# Side-chain swaps in a nanobody against a putative restriction endonuclease domain

The target is a putative restriction endonuclease domain-containing protein from Myxococcota.

Target sequence: MRKAAVYAAAGIPEYWIVNLHDDVVEVSRAPQREARAYTETRVARRGERLELVALPGTSAAVDDLLPED

Starting nanobody, numbered sequentially along the chain: QVQLQESGGGLVQAGGSLRLSCAASEHTVIFILMGWFRQAPGKEREFVAAISLSGRFKYYADSVKGRFTISRDNAKRTQYLQMSSLKPEDTAVYYCAAGTFILYMDDEDGWDYWGQGTQVTVSS

Folding the sequences together gives this model.
Amino acid sequence: MRKAAVYAAAGIPEYWIVNLHDDVVEVSRAPQREARAYTETRVARRGERLELVALPGTSAAVDDLLPED
Amino acid sequence: QVQLQESGGGLVQAGGSLRLSCAASEHTVIFILMGWFRQAPGKEREFVAAISLSGRFKYYADSVKGRFTISRDNAKRTQYLQMSSLKPEDTAVYYCAAGTFILYMDDEDGWDYWGQGTQVTVSS
């Protein structure tokens, strides 16, 4: 069972994967408990910022979540 | 299997400083987040600080912001918590944590690996 399915089934609002191979952050949102899946996914790239769902006004630059190079 | 080991705990006078270290065993797992939680007697475990893989994103609980600094050295698979201006209410067992994804950073359920804890005692 993938962790995303566990978190979506629990109704956790947001789930992020830092993809080091593609140098991006994959963001999953809008969980559906019965489907055990997130219905919104998007890719955030260097130069973008992501707002934290639980902490309004708090954001992270994708560049700061990824290693240099 | 991944093991996290804290060190640097101890007894310190109020207003003093202490540096905690957490080293991970040699391993192929990449820790996207490393961080610290603490638990005082009779209280629930609470979030203290988190740091991203690059070290450039850091997040602190309001109760320690401005007094604690988190850092990491990926070559040594080690993270550090520099604690300054310590208060008696900082007395707790401090736990090192690490995760392979980002969820709710201040929620213990979002962390995959845990150390055994190190005691920090701040005397007045």
């Amino acid at each position: 069972m993938r962790k995303a399915a566990v978190y979506a089934a629990a109704g956790i609002p947001e789930y992020w994967i830092v993809n080091l191979h593609d140098d991006v952050v994959e963001v999953s949102r809008a969980p559906q408990r019965e489907a055990r899946a997130y219905t919104e996914t998007r890719v955030a790239r260097r130069g973008e910022r992501l707002e934290l769902v639980a902490l309004p006004g708090t954001s992270a630059a994708v560049d700061d979540l990824l290693p240099e190079d | 299997q991944v093991q996290l080991q804290e060190s640097g705990g101890g007894l310190v006078q109020a207003g003093g400083s202490l540096r905690l270290s957490c080293a991970a065993s040699e391993h192929t797992v990449i820790f996207i987040l490393m961080g610290w939680f603490r638990q005082a007697p009779g209280k629930e475990r609470e979030f203290v600080a988190a740091i991203s893989l690059s070290g450039r994103f850091k997040y602190y609980a309001d109760s320690v912001k401005g007094r604690f600094t988190i850092s990491r050295d990926n070559a040594k698979r080690t993270q550090y918590l520099q604690m300054s201006s310590l208060k008696p209410e900082d007395t707790a067992v401090y736990y090192c944590a690490a995760g392979t994804f980002i969820l709710y950073m201040d929620d213990e359920d979002g962390w995959d690996y845990w150390g055994q804890g190190t005691q920090v005692t701040v005397s007045s």

Every structure and binding effect described here is computed rather than measured.

## p.Met105Trp

Problem: The starting nanobody is the first parent, the design a variant is compared with. Its Met105, in CDR3, only grazes target Leu52. Which way does predicted binding move with p.Met105Trp?

Solution: Downward, so the parent stays. The variant cannot be placed reliably on the target, but a rigid indole may be too bulky for this spot.

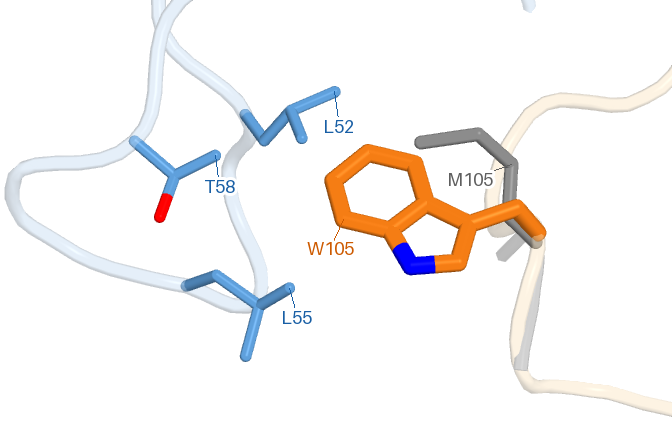
p.Met105Trp laid onto the parent's pose, with the old side chain gray, the new one orange, and target Leu52, Leu55 and Thr58 blue. Each close-up shows one of several predicted models, with close polar atoms joined by dashes; the text follows the consensus of the predictions, so the two can differ.

## p.Ser54Thr/p.Arg56Asn

Problem: In CDR2, Ser54 hydrogen-bonds to the backbone of target Asp64. Binder Arg56 forms salt bridges with target Asp64 and Glu68, hydrogen-bonds to the backbone of Asp63 and Leu66, and lies near the like-charged Arg46. Is p.Ser54Thr/p.Arg56Asn predicted to improve or worsen binding?

Solution: It worsens predicted binding, and neither swap is kept. The new contacts are uncertain. Short, neutral asparagine cannot replace the salt bridges, a plausible cost, though threonine may also contribute.

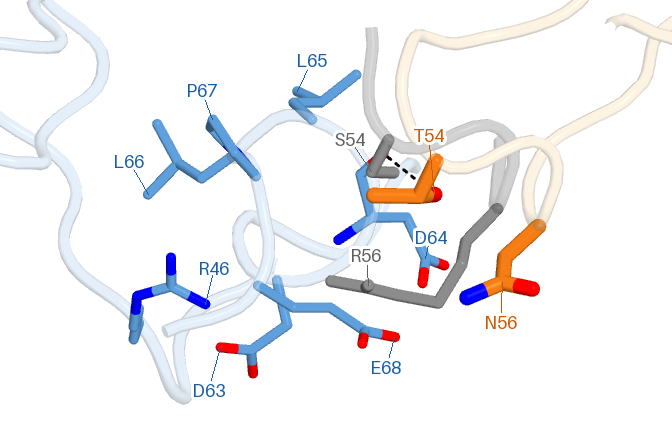
p.Ser54Thr/p.Arg56Asn beside target Arg46 and the stretch from Asp63 to Glu68.

## p.Leu53Met

Problem: Leu53, in CDR2, rests against target Leu20 and Pro67. What consequence does p.Leu53Met have for modelled binding?

Solution: Essentially none is predicted, and the parent stays. No dependable structure emerges, but methionine is hydrophobic and similar in size, so it may do much the same job.

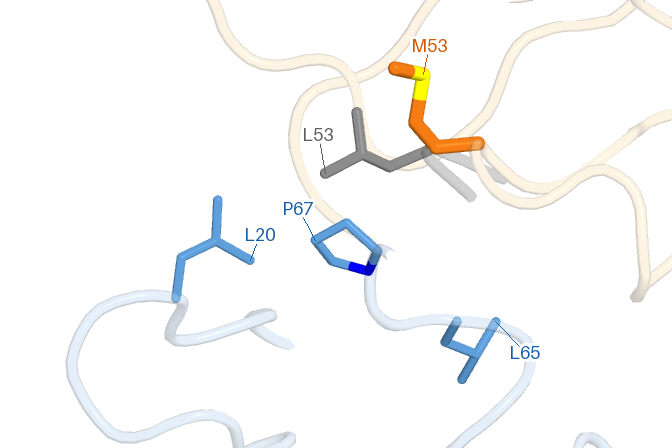
p.Leu53Met with target Leu20, Leu65 and Pro67.

## p.Arg56Pro

Problem: Binder Arg56 pairs with target Asp64 and Glu68 and hydrogen-bonds to the nearby backbone. Does p.Arg56Pro strengthen predicted binding?

Solution: No, binding is predicted to weaken, and arginine stays. The variant's placement is unresolved. Proline offers neither charge nor hydrogen-bond donors and may distort CDR2. Losing arginine's polar contacts would fit both this result and the variant containing asparagine.

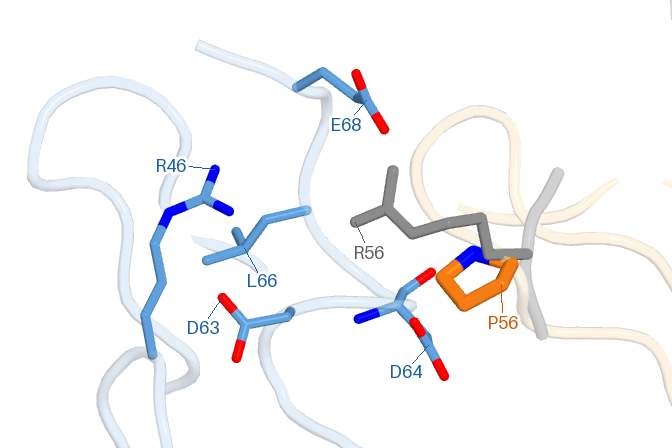
p.Arg56Pro laid onto the parent's pose, near target Arg46, Asp63, Asp64, Leu66 and Glu68.

## p.Met105Ile

Problem: Binder Met105 makes only glancing contact with target Leu52. Explain what p.Met105Ile does to computed binding.

Solution: It enhances computed binding, and this variant becomes the parent. Ile105 nestles against target Leu52 and Leu55, while binder Phe101 trades contact with target Tyr7 for Ile17. A compact, branched side chain probably fits these leucines better than flexible methionine or bulky tryptophan.

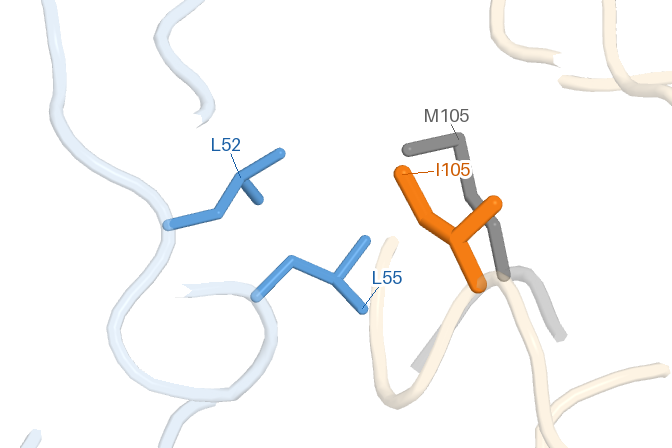
p.Met105Ile with target Leu52 and Leu55.

## p.Tyr104Val

Problem: Tyr104, in CDR3, lies against target Ile12, Pro13 and Ala54. In which direction does predicted binding move with p.Tyr104Val?

Solution: Sharply upward in the prediction, so Val104 joins Ile105 in the parent. Valine touches target Pro13 and Ala54 but no longer Ile12, and the contacts alone do not explain the gain. Perhaps a small, β-branched residue fits with less strain or favors an extended CDR3 backbone.

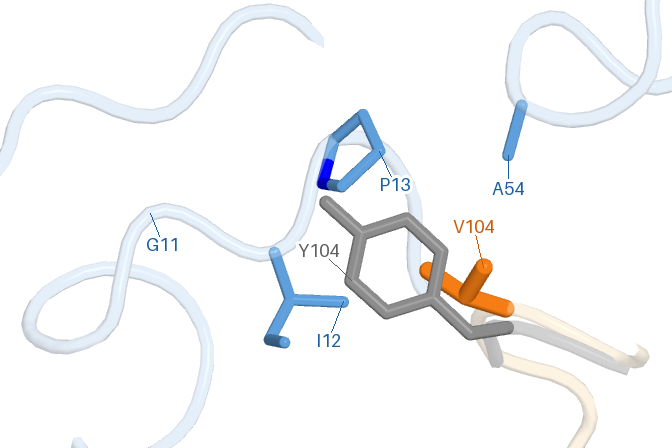
p.Tyr104Val with target Gly11, Ile12, Pro13 and Ala54.

## p.Ile32Trp

Problem: Ile32, in CDR1, meets Val18 on a target strand. Can you tell whether p.Ile32Trp improves or worsens modelled binding?

Solution: It greatly worsens modelled binding and is dropped. There is no trustworthy arrangement to inspect, but tryptophan probably needs more room than this site offers.

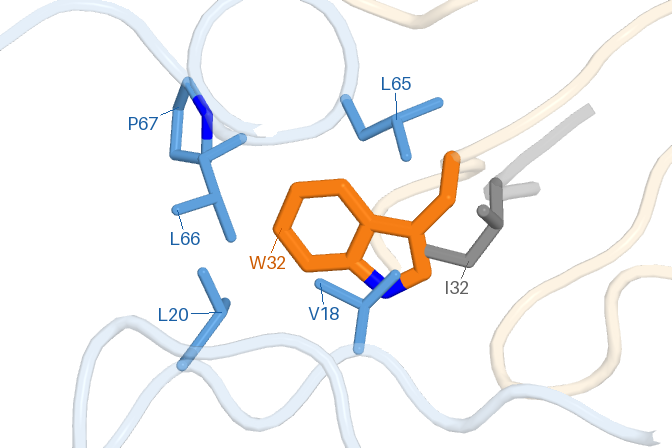
p.Ile32Trp near target Val18, Leu20 and Leu65 to Pro67.

## p.Tyr59Asp

Problem: Tyr59, in CDR2, leans on target Leu55 and Thr58. What consequence is p.Tyr59Asp expected to have for binding?

Solution: Binding is expected to become much weaker, so tyrosine stays. The geometry is uncertain, but aspartate removes a broad ring and may put a charge against a largely nonpolar patch, where shedding water is costly.

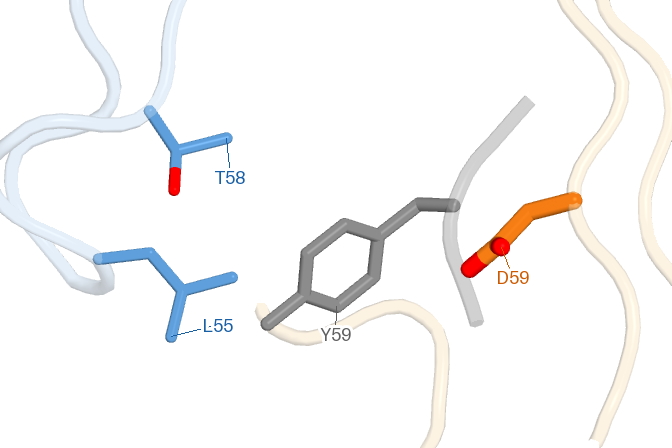
p.Tyr59Asp with target Leu55 and Thr58.

## p.Ile102Met

Problem: Ile102, in CDR3, shares a backbone-to-backbone hydrogen bond with target Trp16 and presses against Trp16 and Leu65. Does p.Ile102Met strengthen computed binding?

Solution: No, computed binding gets far weaker, and the parent stands. Met102 keeps the same hydrogen bond and partners, so the contacts leave the drop unexplained. Isoleucine's β-branch may steady a strand-like backbone, whereas methionine has more freedom to lose on settling into place.

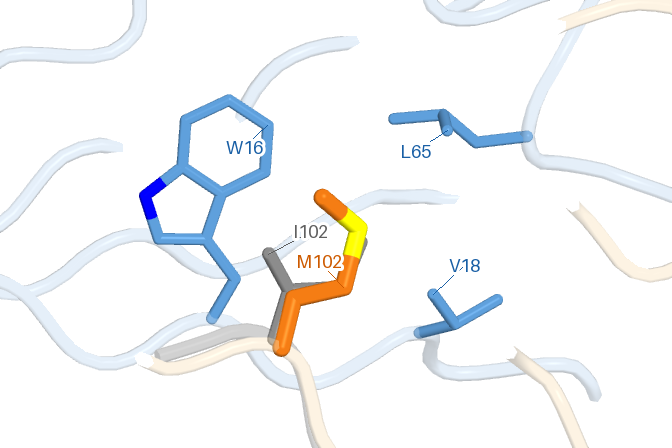
p.Ile102Met with target Trp16, Val18 and Leu65.

## p.Ile102Leu

Problem: Binder Ile102 still spans target Trp16 and Leu65. Explain what p.Ile102Leu, a swap to its isomer, does to predicted binding.

Solution: It impairs predicted binding, though less than methionine does, and isoleucine stays. Leu102 keeps the backbone bond and packing with target Trp16 but loses Leu65. Since methionine retains Leu65 and fares worse, that contact cannot be the whole story. Both replacements lack the β-branch, which suggests that shape matters here.

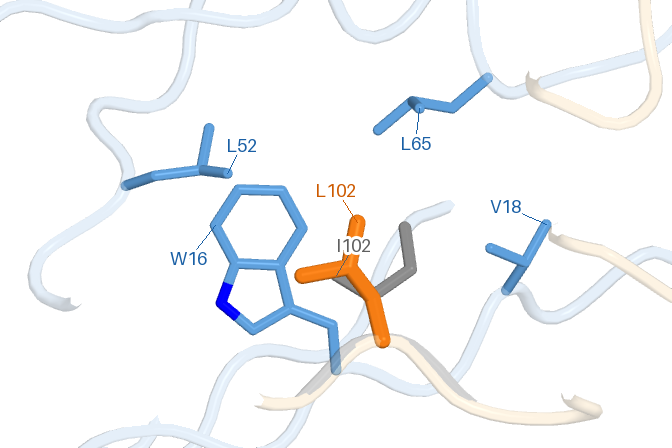
p.Ile102Leu with target Trp16, Val18, Leu52 and Leu65.

## p.Phe57Leu/p.Phe101Thr

Problem: Phe57, in CDR2, covers target Thr58, Ala60 and Leu65. Phe101, in CDR3, contacts target Lys3, Tyr7, Tyr15 and Ile17 in this parent. Which way does modelled binding move with p.Phe57Leu/p.Phe101Thr?

Solution: Steeply downward in the model, so both phenylalanines stay. The variant has no reliable placement. Smaller side chains probably leave gaps where the rings sat, but the loss cannot be assigned to either swap alone.

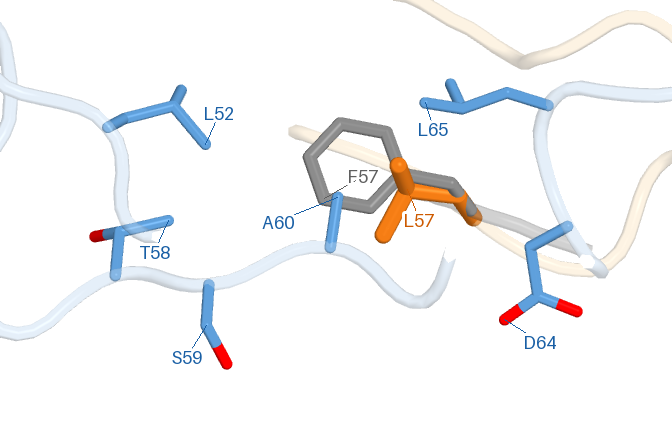
p.Phe57Leu near target Leu52, Thr58, Ala60, Asp64 and Leu65.

## p.Leu103Ser/p.Asp109Arg

Problem: In CDR3, Leu103 touches target Tyr7, Ile12 and Tyr15, while binder Asp109 has no consistent partner on the target. Is p.Leu103Ser/p.Asp109Arg predicted to improve or worsen binding?

Solution: It improves predicted binding, and both swaps enter the parent. Ser103 hydrogen-bonds to the backbone of target Glu14. Arg109 lies against target Ile12 and hydrogen-bonds through its own backbone to Tyr7. Binder Val104 exchanges target Ala54 for Ile12, and binder Asp112 regains the salt bridge to target Lys3 that it had in the starting design. Serine may make room for arginine to approach, though neither swap is tested alone.

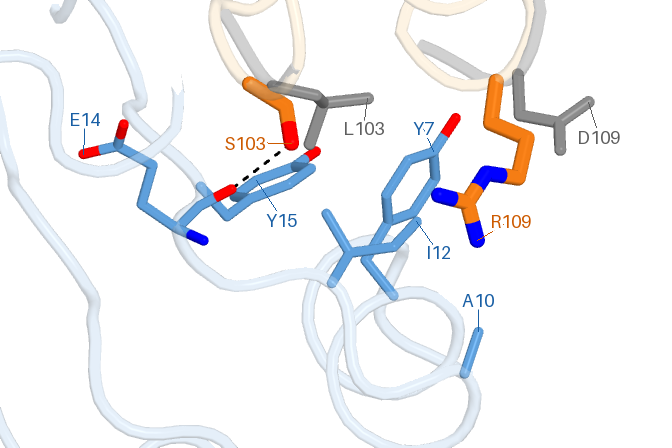
p.Leu103Ser/p.Asp109Arg with target Tyr7, Ala10, Ile12, Glu14 and Tyr15.

## p.Leu53Phe/p.Phe101Tyr

Problem: Binder Leu53 contacts target Leu20 and Pro67, and binder Phe101 sits among target Lys3, Tyr7 and Tyr15. What consequence does p.Leu53Phe/p.Phe101Tyr have for computed binding?

Solution: Computed binding becomes weaker, and the parent stays. Phe53 keeps only target Pro67, while Tyr101 loses target Lys3 and adds a hydrogen bond to Tyr7. Binder Asp112 also bonds to that tyrosine, but binder Phe57 loses target Thr58, and binder Ser103 loses its bond to target Glu14. The new bonds apparently fail to repay these losses, and either swap could be responsible.

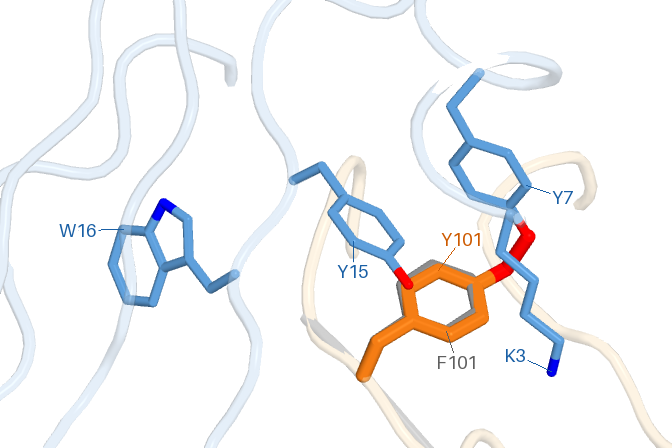
p.Phe101Tyr with target Lys3, Tyr7, Tyr15 and Trp16.

## p.Ser54Met/p.Asp106Trp

Problem: Ser54, in CDR2, hydrogen-bonds to the backbone of target Asp64, and Asp106, in CDR3, touches target Leu55. Does p.Ser54Met/p.Asp106Trp strengthen predicted binding?

Solution: No, predicted binding gets much weaker, and both swaps are dropped. Trp106 reaches target Ala54 and Leu55, but Met54 gives up the hydrogen bond and merely brushes target Leu66 and Pro67. Binder Ser52, Leu53 and Arg56 move out of range of target Leu65, Leu20 and Arg46, respectively. This suggests that CDR2 is unseated, although the two swaps cannot be separated.

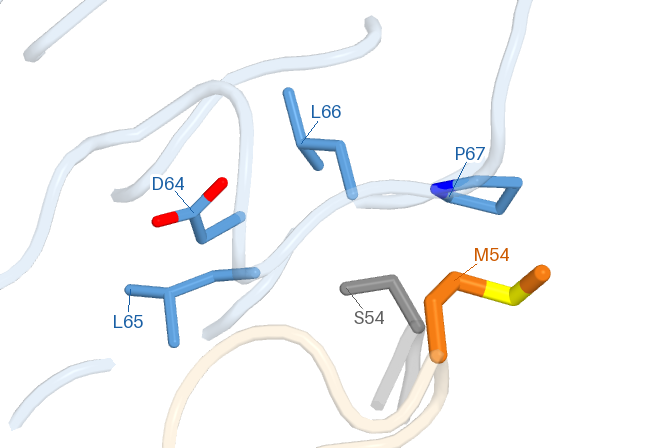
p.Ser54Met beside target Asp64, Leu65, Leu66 and Pro67.

## p.Asp112Val

Problem: Asp112, in CDR3, forms a salt bridge with Lys3 on a target helix. Explain what p.Asp112Val does to modelled binding.

Solution: It severely impairs modelled binding, so aspartate stays. The new contacts cannot be read with confidence. Valine cannot pair with lysine's charge, which is the likely cost, though the loop's shape may change too.

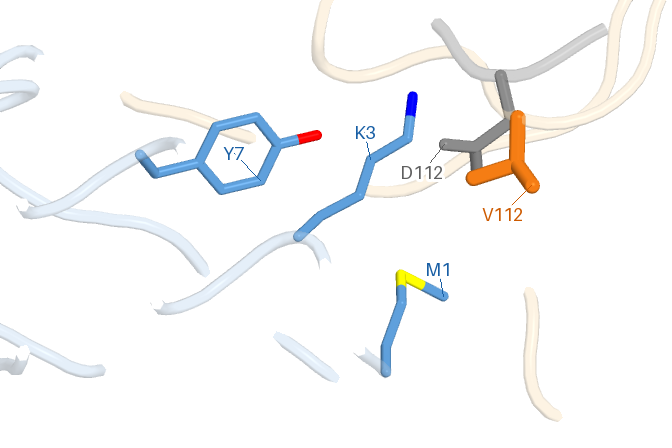
p.Asp112Val with target Met1, Lys3 and Tyr7.

## p.Ile32Phe

Problem: Ile32, in CDR1, rests on target Val18. In which direction does predicted binding move with p.Ile32Phe?

Solution: Downward in the prediction, and isoleucine stays. Phe32 touches target Val18 and Leu20, but binder Ile30 and Leu53 both lose Leu20, and binder Arg56 loses its bond to the backbone of target Leu66. The ring seems to displace its neighbors, consistent with the greater penalty for the larger tryptophan.

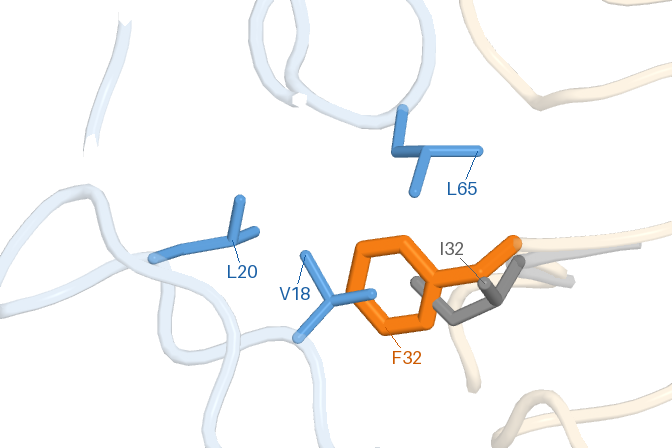
p.Ile32Phe with target Val18, Leu20 and Leu65.

## p.Leu103Ser/p.Tyr104Val/p.Met105Ile/p.Asp109Arg

The best design carries these four CDR3 swaps. It is predicted to bind far better than the starting nanobody, and its interface is modelled with confidence.

Final sequence: QVQLQESGGGLVQAGGSLRLSCAASEHTVIFILMGWFRQAPGKEREFVAAISLSGRFKYYADSVKGRFTISRDNAKRTQYLQMSSLKPEDTAVYYCAAGTFISVIDDERGWDYWGQGTQVTVSS

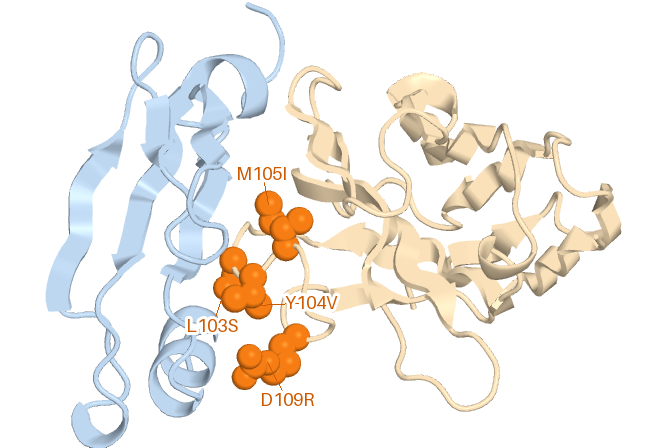
The final complex, with the target pale blue, the binder pale orange and the side chains that differ from the start as orange spheres.

## What this target wants from a binder

In CDR3, the predictions favor compact, β-branched hydrophobic residues: Ile102 against target Trp16 and Leu65, Val104 against target Ile12 and Pro13, and Ile105 against target Leu52 and Leu55. They also favor the negative charge of Asp112 opposite target Lys3, and the binder pair Ser103 and Arg109 beside target Glu14, Tyr7 and Ile12.

In CDR1 and CDR2, they favor modestly sized Ile32 on target Val18, leucine or methionine at position 53, and the ring of Tyr59 over target Leu55 and Thr58. Binder Arg56 supplies the positive charge for target Asp64 and Glu68, while the small Ser52 and Ser54 hydrogen-bond to the target backbone. Keeping binder Ser54, Phe57 and CDR3's Phe101 also looks preferable, though that evidence comes only from paired swaps.

The predictions disfavor large rings at binder position 32, tryptophan at 105, methionine or leucine at 102, aspartate at 59, and removing the charge at 56 or 112. Across these variants, they reward a fitting shape more than added bulk.